Questions for an Antibody: Changing a Heavy and a Light Chain Against a DUF302 Domain-Containing Protein

The target is a DUF302 domain-containing protein from Pseudonocardia, with this sequence: MNDVLITLSTDNFQQTVARLERELADRGLDVFARVDHAANAKTVGLRMPATLVLTFGSPLAGTPLMIDTPDLALDLPLRVLIRQTDHGVELVSTNPEALLERHGLAPASAAPLNGIKTIMSAAAGVRP
The starting binder is an antibody Fv, with each chain numbered sequentially from its first residue: VH: QVQLVESGGGVVQPGRSLRLSCAASGFISSFDEMHWVRQAPGKGLEWVALILIENDIKYYSDSVKGRFTISRDNSKNTLYLQLKSLRPDDTAVYYCVGLPDSSSDEDFDHWGQGTLVTVSS VL: DIQMTQSPSSLSASIGDRVTITCRASRHIGKFLNWYQHKPGRAPKLLIYEASKLQAGVPSRFSGSGSGTDFTFTISSLQPEDFATYYCQQMYLVPTAFGGGTKVDIK

A model of the two together, with the target as the first chain:
């Protein structure tokens, strides 16, 4: 089982970030944190490829999981990494099934978190 | 589309000061960072200083650190370089450079035409 | 600080020649390297950014390659307007130093 999910975007970095933010807003999901690693690198005189992490979620989905399994609070809410590579812009997230398995739970318990897969595909511009 | 125009160059004696200006035809707030680059007569290009537009963090080459100050005024769309304690080896053409946010724009940088500073007794 | 060693310092070439210029960084800089053309009395002109990406409006005879510490700039068929001095610049770590330049002259 892969620890992460990776999806290639059809668009550039800025367009991919904007689409992810729109998809989150349309689903009523709150963005709790933004970590712009490339901007942070500049503050110490370094450069790196565009790299942004958005932390988002819904307390309704996450709270019951953390009550049942308190250590999940280290890994929730889920995050999406958007990164520029030589081969395009990628979205990367924790695989919810792998996460729950690491906490001793059945992978099927990840069902409330599996919306991340749909969000990543939509943000990437990949819509069946 | 943004044009950068430097001014404030001239002939000065060693030990004196000058302030260079770089006026932008558009908003300097649209740049991620701005730089000064110089070229002494018969020499190569030398990076001098930069400023990060969002947070005003500044960096300098060792050759000018402590003597030069980069700054900007967003309301005047102007970048500045204050040159203090000038030496003959500061004689150069000084270029202003703007680096916009790169990923959606085909232009990586914008350069001014340069302004000449001559330091001689 | 990162030192940029550019070679050769000068070269002579004829119209139609293939010209190759190299830059070596003293430390790994990924692909954060630019190439510039500079003619007397004009501002430097960016040709290549991120080691291999062609700036808009730059002819396809210009190319760049490399990553890490070793970088190559090539003009596939030299034109009369290409006689100039060429510079690399590392964009990875401040100070974002330039190479020493390569003057391309008529043979």
The structures here are computed, and so is every verdict on binding, which is a prediction drawn from a modelled interface and not a measurement.

What happens if the light chain gives up a positive charge in CDR-L1 and gains a negative one in CDR-L3? The first round puts K31S/M91D into the starting design, which is the incumbent until something better replaces it. Light Lys31 forms a salt bridge with target Asp86, while light Met91 only grazes target Arg47. The pair is predicted to destabilize the complex, so the incumbent stays. Neither new side chain is placed reliably enough for its contacts to be read. Serine carries no charge to answer Asp86, which probably hurts, but the round cannot say how much each mutation contributes.

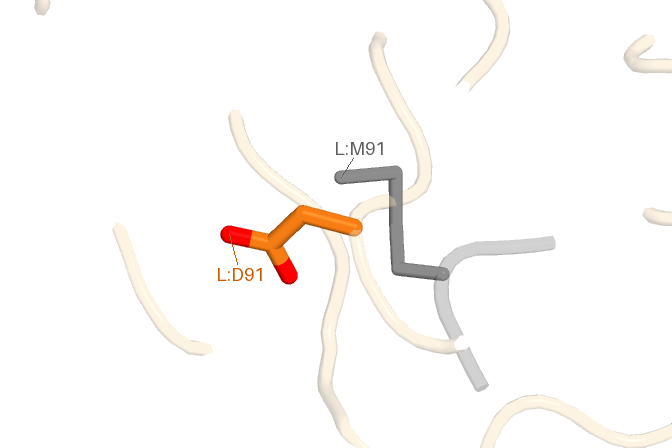
Light M91D, with the old side chain in gray and the new one in orange; no target residue, which would be blue, is close enough to be drawn. In every panel, a dashed line is a polar contact in that particular model; some don't hold up in repeat predictions, and the text doesn't count them.

Can a slightly larger polar residue do more at the tip of CDR-H3? The mutation is S104N on the heavy chain, where Ser104 makes only slight contact with target Gln14. It is predicted to leave the stability of the complex about the same, and the incumbent is kept. Asn104 touches Gln14 as lightly as serine did, and the neighboring heavy Ser103 loses its hydrogen bond to that same glutamine. Perhaps one small polar side chain simply stands in for another here.

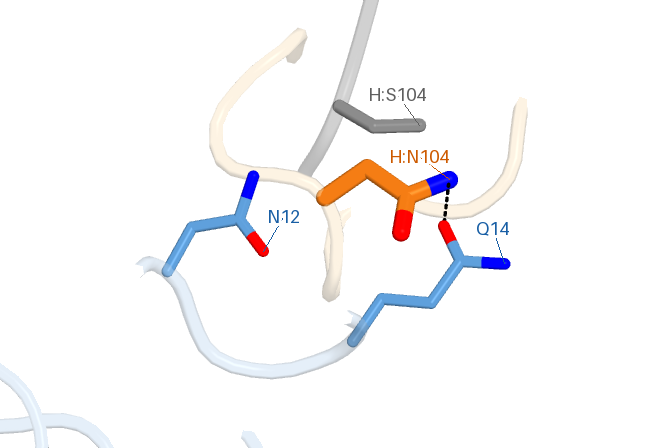
Heavy S104N, with target residues Asn12 and Gln14.

Does light Lys31 matter if its partner mutation is a mild one? This round pairs light K31S with heavy I28L, a swap between two greasy residues in CDR-H1. Heavy Ile28 has no lasting contact with the target; light Lys31 has its salt bridge with Asp86. Together they are predicted to destabilize the complex, and the incumbent holds. Again the model gives no dependable position for either new residue. The loss of charge opposite Asp86 is the likelier cause, since K31S is common to both rounds that include it, though neither round tests it alone.

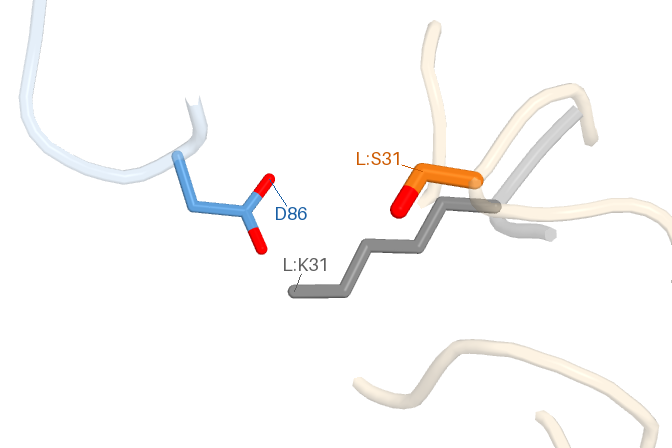
Light K31S, with target residue Asp86.

What would a longer, more flexible greasy side chain do in CDR-L3? The mutation is V94M on the light chain. Val94 packs against target Gly45, and its backbone hydrogen-bonds with the backbone of that glycine. V94M is predicted to stabilize the complex, and it becomes part of the incumbent. Met94 keeps both contacts with Gly45 and also packs on target Lys42. Elsewhere, heavy Tyr59 gains a hydrogen bond to the backbone of Lys42 and light Met91 now packs on Arg47, while heavy Ser103 loses its hydrogen bond to Gln14 and light Leu93 its packing on Leu46. Methionine's extra length probably lets it cover more of the target than valine can.

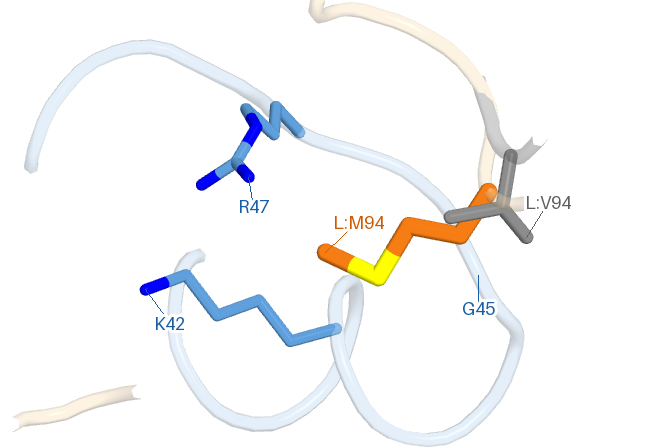
Light V94M, with target residues Lys42, Gly45 and Arg47.

Next door, is a greasy residue the best choice? The round combines light L93Q, in CDR-L3, with heavy F108Y, in CDR-H3. Light Leu93 has only faint contact with target Gly45 and Leu46, and heavy Phe108 has no stable contact with the target at all. The pair is predicted to stabilize the complex, and both mutations join the incumbent. Gln93 packs on Leu46, whereas Tyr108 still makes no lasting contact. Two contacts from CDR-H3 disappear, Ser103 with Phe13 and Asp105 with Asn12. The firmer packing of Gln93 may help, but the two mutations are never separated, so the credit stays shared.

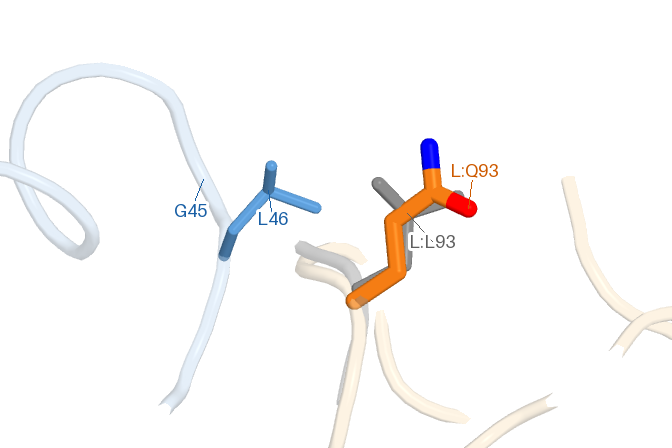
Light L93Q, with target residues Gly45 and Leu46.

How much rests on heavy Tyr59? In CDR-H2, its side chain hydrogen-bonds to the backbone of target Lys42 and Gly45 and packs on Gly45. The mutation is Y59E. It is predicted to destabilize the complex, and the incumbent is unchanged. Glu59 holds no stable contact with the target. Glutamate has no aromatic ring to pack with, which probably accounts for part of the loss.

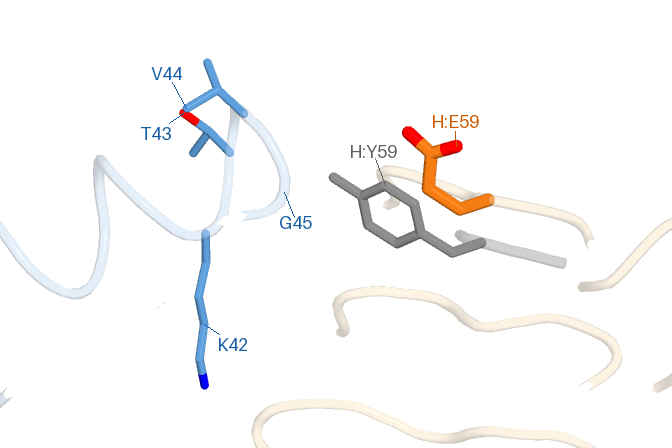
Heavy Y59E, with target residues Lys42, Thr43, Val44 and Gly45.

Could a long, charged residue in CDR-H3 make up for losing that tyrosine? The heavy chain takes Y59A/S103R. Tyr59 has the contacts just described, and Ser103 both hydrogen-bonds to and packs on target Gln14. The pair is predicted to destabilize the complex, so the incumbent remains. Arg103 does find new partners, packing on Phe13 and Ala50 and forming a salt bridge with Asp36, but Ala59 touches nothing steadily. Alanine is too small to replace the tyrosine, and that is the likelier weakness, though S103R is not tested alone.

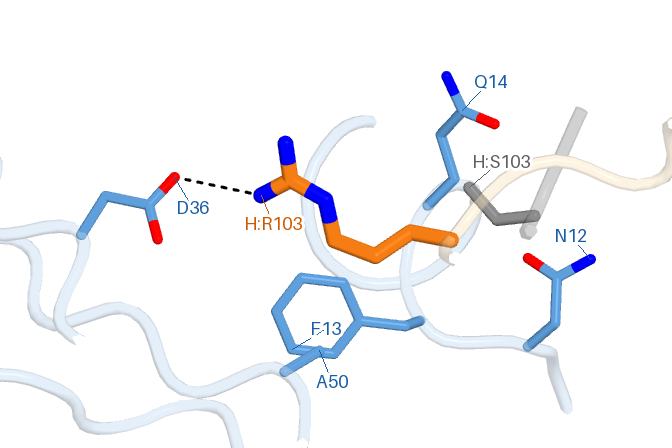
Heavy S103R, with target residues Asn12, Phe13, Gln14, Asp36 and Ala50.

What if two contact residues are both trimmed? Here heavy S103G meets light F32L. Ser103 makes its hydrogen bond and packing with Gln14, while light Phe32, in CDR-L1, packs on target Arg47, Met48 and Pro49. This round is predicted to destabilize the complex, and the incumbent survives. Gly103 keeps only a backbone-to-backbone hydrogen bond with Gln14, and Leu32 reaches only Arg47. Heavy Asp105 gains a hydrogen bond and packing with Asn12, evidently not enough to compensate. Leucine is smaller than phenylalanine and has no ring, which may explain the lost coverage, but the two mutations share the blame.

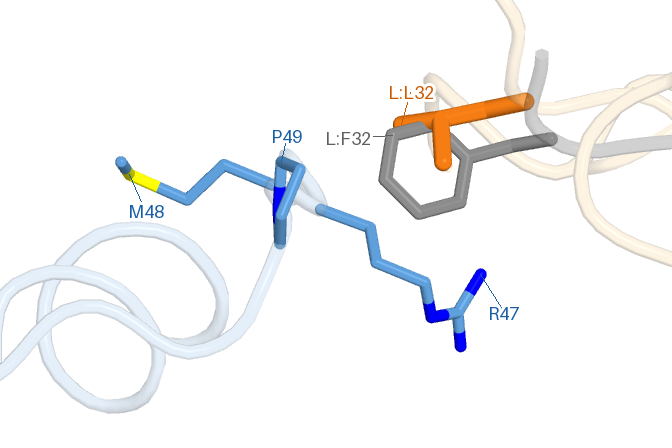
Light F32L, with target residues Arg47, Met48 and Pro49.

Can two residues be exchanged for others that do similar jobs? The mutations are heavy L52Y, in CDR-H2, and light K31R. Heavy Leu52 packs on target Lys42, and light Lys31 pairs with Asp86. Together they are predicted to stabilize the complex, and both enter the incumbent. Tyr52 still packs on Lys42 and Arg31 still bridges to Asp86, while heavy Glu33 gives up its salt bridge with Lys42. An aromatic ring can sit favorably against a positive charge, so the tyrosine may be the source of the gain, but this round alone cannot show it.

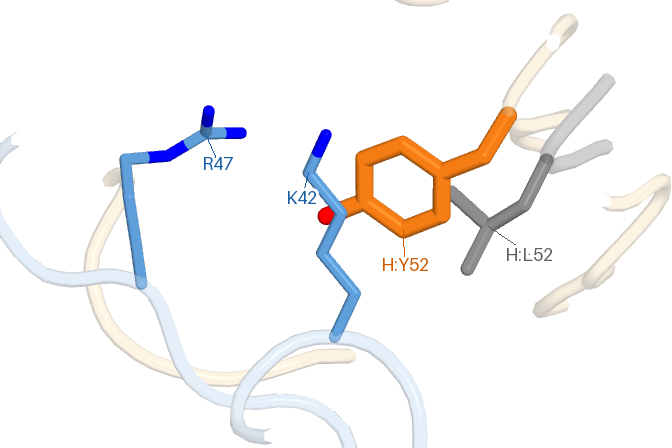
Heavy L52Y, with target residues Lys42 and Arg47.

So which of the two is responsible? Putting leucine back by itself, as heavy Y52L, offers a test, with Arg31 left in the light chain. Tyr52 packs on Lys42 in the incumbent. The reversal is predicted to destabilize the complex, and the incumbent keeps its tyrosine. Leu52 also packs on Lys42, and Glu33 even recovers its salt bridge there. With Arg31 present, then, tyrosine is favored over leucine, plausibly because leucine has no aromatic ring to offer the charged lysine.

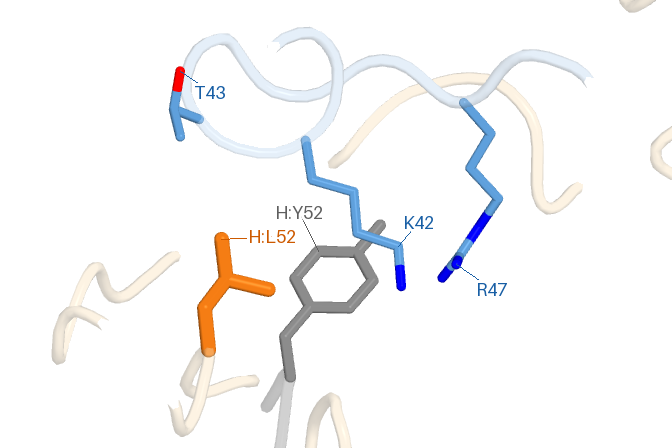
Heavy Y52L, with target residues Lys42, Thr43 and Arg47.

And if position 52 becomes positive while light position 31 loses its charge? The round is heavy Y52R with light R31L, replacing the tyrosine on Lys42 and the arginine paired with Asp86. It is predicted to destabilize the complex severely, and the incumbent stands. Neither new side chain has a position that can be trusted. Charge offers a likely reason on both sides: arginine would be repelled by Lys42, and leucine cannot answer Asp86. How the damage divides is unknown.

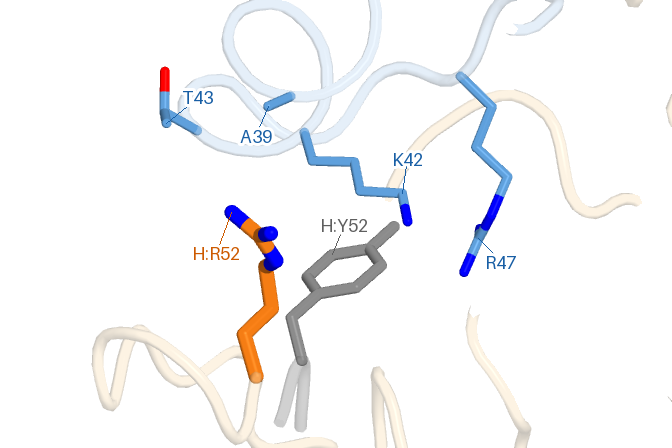
Heavy Y52R, with target residues Ala39, Lys42, Thr43 and Arg47.

Does a change in CDR-L2 alter the verdict on leucine? Heavy Y52L returns with light S52N; light Ser52 has no lasting contact with the target, unlike heavy Tyr52 on Lys42. The pair is predicted to destabilize the complex, and the incumbent goes on. Leu52 packs on Lys42, Glu33 regains its salt bridge with that lysine, and light Asn52 touches nothing steadily. The missing ring at heavy 52 is enough to account for the result, so S52N shows no sign of a rescue.

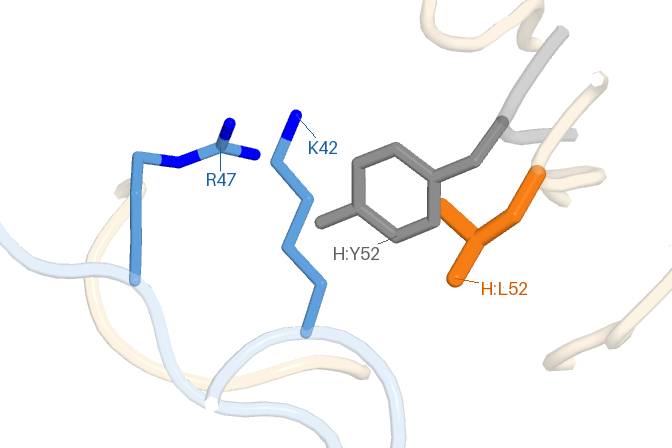
Heavy Y52L, in the round with light S52N, with target residues Lys42 and Arg47.

Would a change in CDR-H3 rescue it instead? This time heavy Y52L comes with heavy D109G. Tyr52 has its packing on Lys42, and Asp109 has no stable target contact. The combination is predicted to destabilize the complex, leaving the incumbent in place. The contacts change as they did for Y52L alone, and Gly109 adds none. Once more the loss of the aromatic residue is the simplest explanation, and any effect of D109G stays hidden.

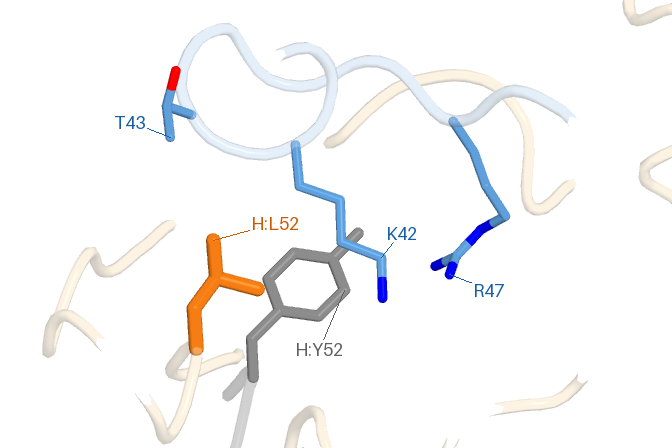
Heavy Y52L, in the round with heavy D109G, with target residues Lys42, Thr43 and Arg47.

Does it matter which positive residue faces Asp86? Light R31K tests this alongside heavy D56G, in CDR-H2, where Asp56 has no lasting contact with the target. Arg31 holds the salt bridge with Asp86. The pair is predicted to leave stability about the same, so the incumbent is retained. Lys31 makes the same salt bridge, and Gly56 stays out of contact. Both lysine and arginine supply the positive charge, which probably explains the small difference, unless the two mutations offset each other.

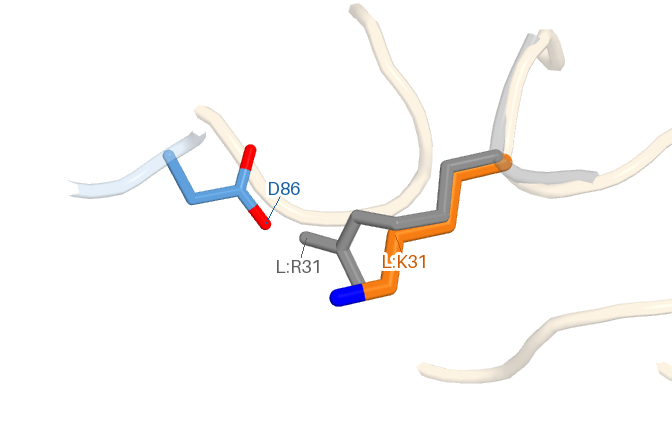
Light R31K, with target residue Asp86.

Could a neighbor within CDR-H2 help leucine along? Heavy Y52L/I53M replaces the tyrosine on Lys42 and an isoleucine with no stable target contact. The two are predicted to destabilize the complex, and the incumbent is not displaced. Leu52 packs on Lys42, Glu33 recovers its salt bridge, and Met53 makes no steady contact. Losing the ring beside Lys42 again seems the likely cause.

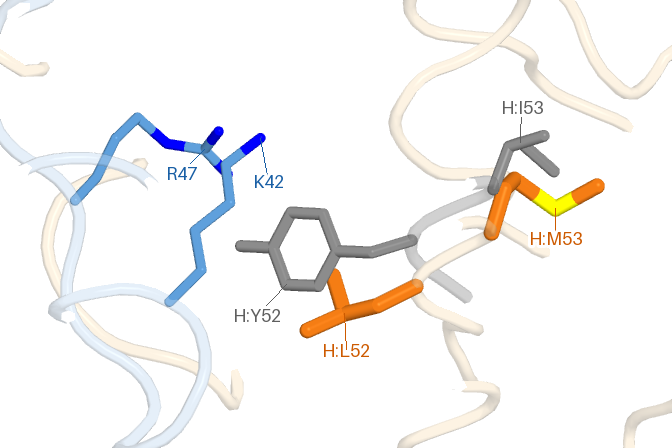
Heavy Y52L and I53M, with target residues Lys42 and Arg47.

What if heavy Ser103 grows longer while light Phe32 becomes charged? The mutations are heavy S103Q and light F32K. Ser103 hydrogen-bonds to and packs on Gln14; Phe32 packs on Arg47, Met48 and Pro49. The pair is predicted to destabilize the complex by a wide margin, and the incumbent stays. Neither Gln103 nor Lys32 keeps a lasting contact, though heavy Ile57 now packs on Lys42. A lysine near Arg47 sets like charges against each other, a probable part of the trouble, but the round does not separate the two.

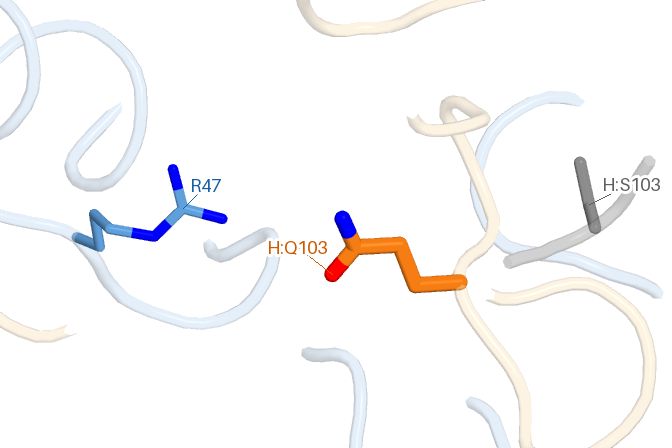
Heavy S103Q, with the old binder laid onto the new pose and target residue Arg47.

Can an aromatic residue get more out of Gln14? Heavy D101Y changes a CDR-H3 aspartate that only brushes Gln14. It is predicted to make no real difference to the stability of the complex, and the incumbent is kept. Tyr101 does pack on Gln14, so contact increases without a predicted benefit, and the contacts do not explain why.

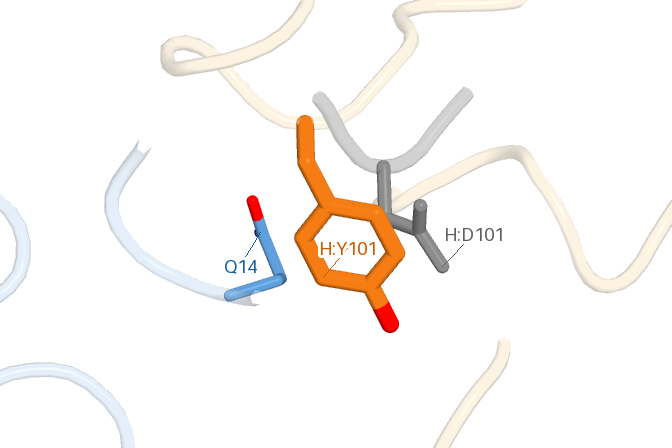
Heavy D101Y, with target residue Gln14.

The best design overall is therefore the incumbent carrying heavy L52Y and F108Y with light K31R, L93Q and V94M. It is predicted to be far more stable in complex than the starting design, although confidence in its modelled interface is only moderate. Its sequence is: VH: QVQLVESGGGVVQPGRSLRLSCAASGFISSFDEMHWVRQAPGKGLEWVALIYIENDIKYYSDSVKGRFTISRDNSKNTLYLQLKSLRPDDTAVYYCVGLPDSSSDEDYDHWGQGTLVTVSS VL: DIQMTQSPSSLSASIGDRVTITCRASRHIGRFLNWYQHKPGRAPKLLIYEASKLQAGVPSRFSGSGSGTDFTFTISSLQPEDFATYYCQQMYQMPTAFGGGTKVDIK

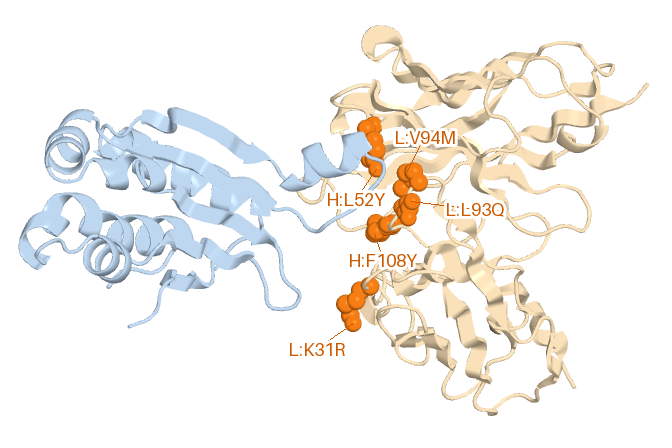
The whole final complex, with the target in pale blue, the binder in pale orange and the side chains that differ from the start as orange spheres.

What, then, does this target want from a binder? The predictions favor an aromatic residue at heavy 52, against the positive charge of Lys42: tyrosine beats leucine there in a direct test, and arginine fares very badly, though in a pair. They favor tyrosine at heavy 59, where glutamate alone loses every steady contact. Light 94 suits a long, flexible, greasy side chain, with methionine better than valine.

Light 31 appears to need a positive charge facing Asp86. Lysine and arginine look similar, while serine and leucine appear only in losing pairs. Light 32 seems to want the broad ring of phenylalanine over Arg47, Met48 and Pro49, and heavy 103 seems content with serine beside Gln14, but these two are never tested alone. Glutamine at light 93 is promising on the same terms, since it arrives together with F108Y. Heavy 101 and 104 look tolerant. Heavy Asp32 and Glu33, which form salt bridges with Lys42 and Arg47 in the final model, are never varied, so their worth is still an open question. What to avoid is clearer: positive charge facing Lys42 or Arg47, an uncharged residue facing Asp86, and the loss of an aromatic ring that already rests on the target.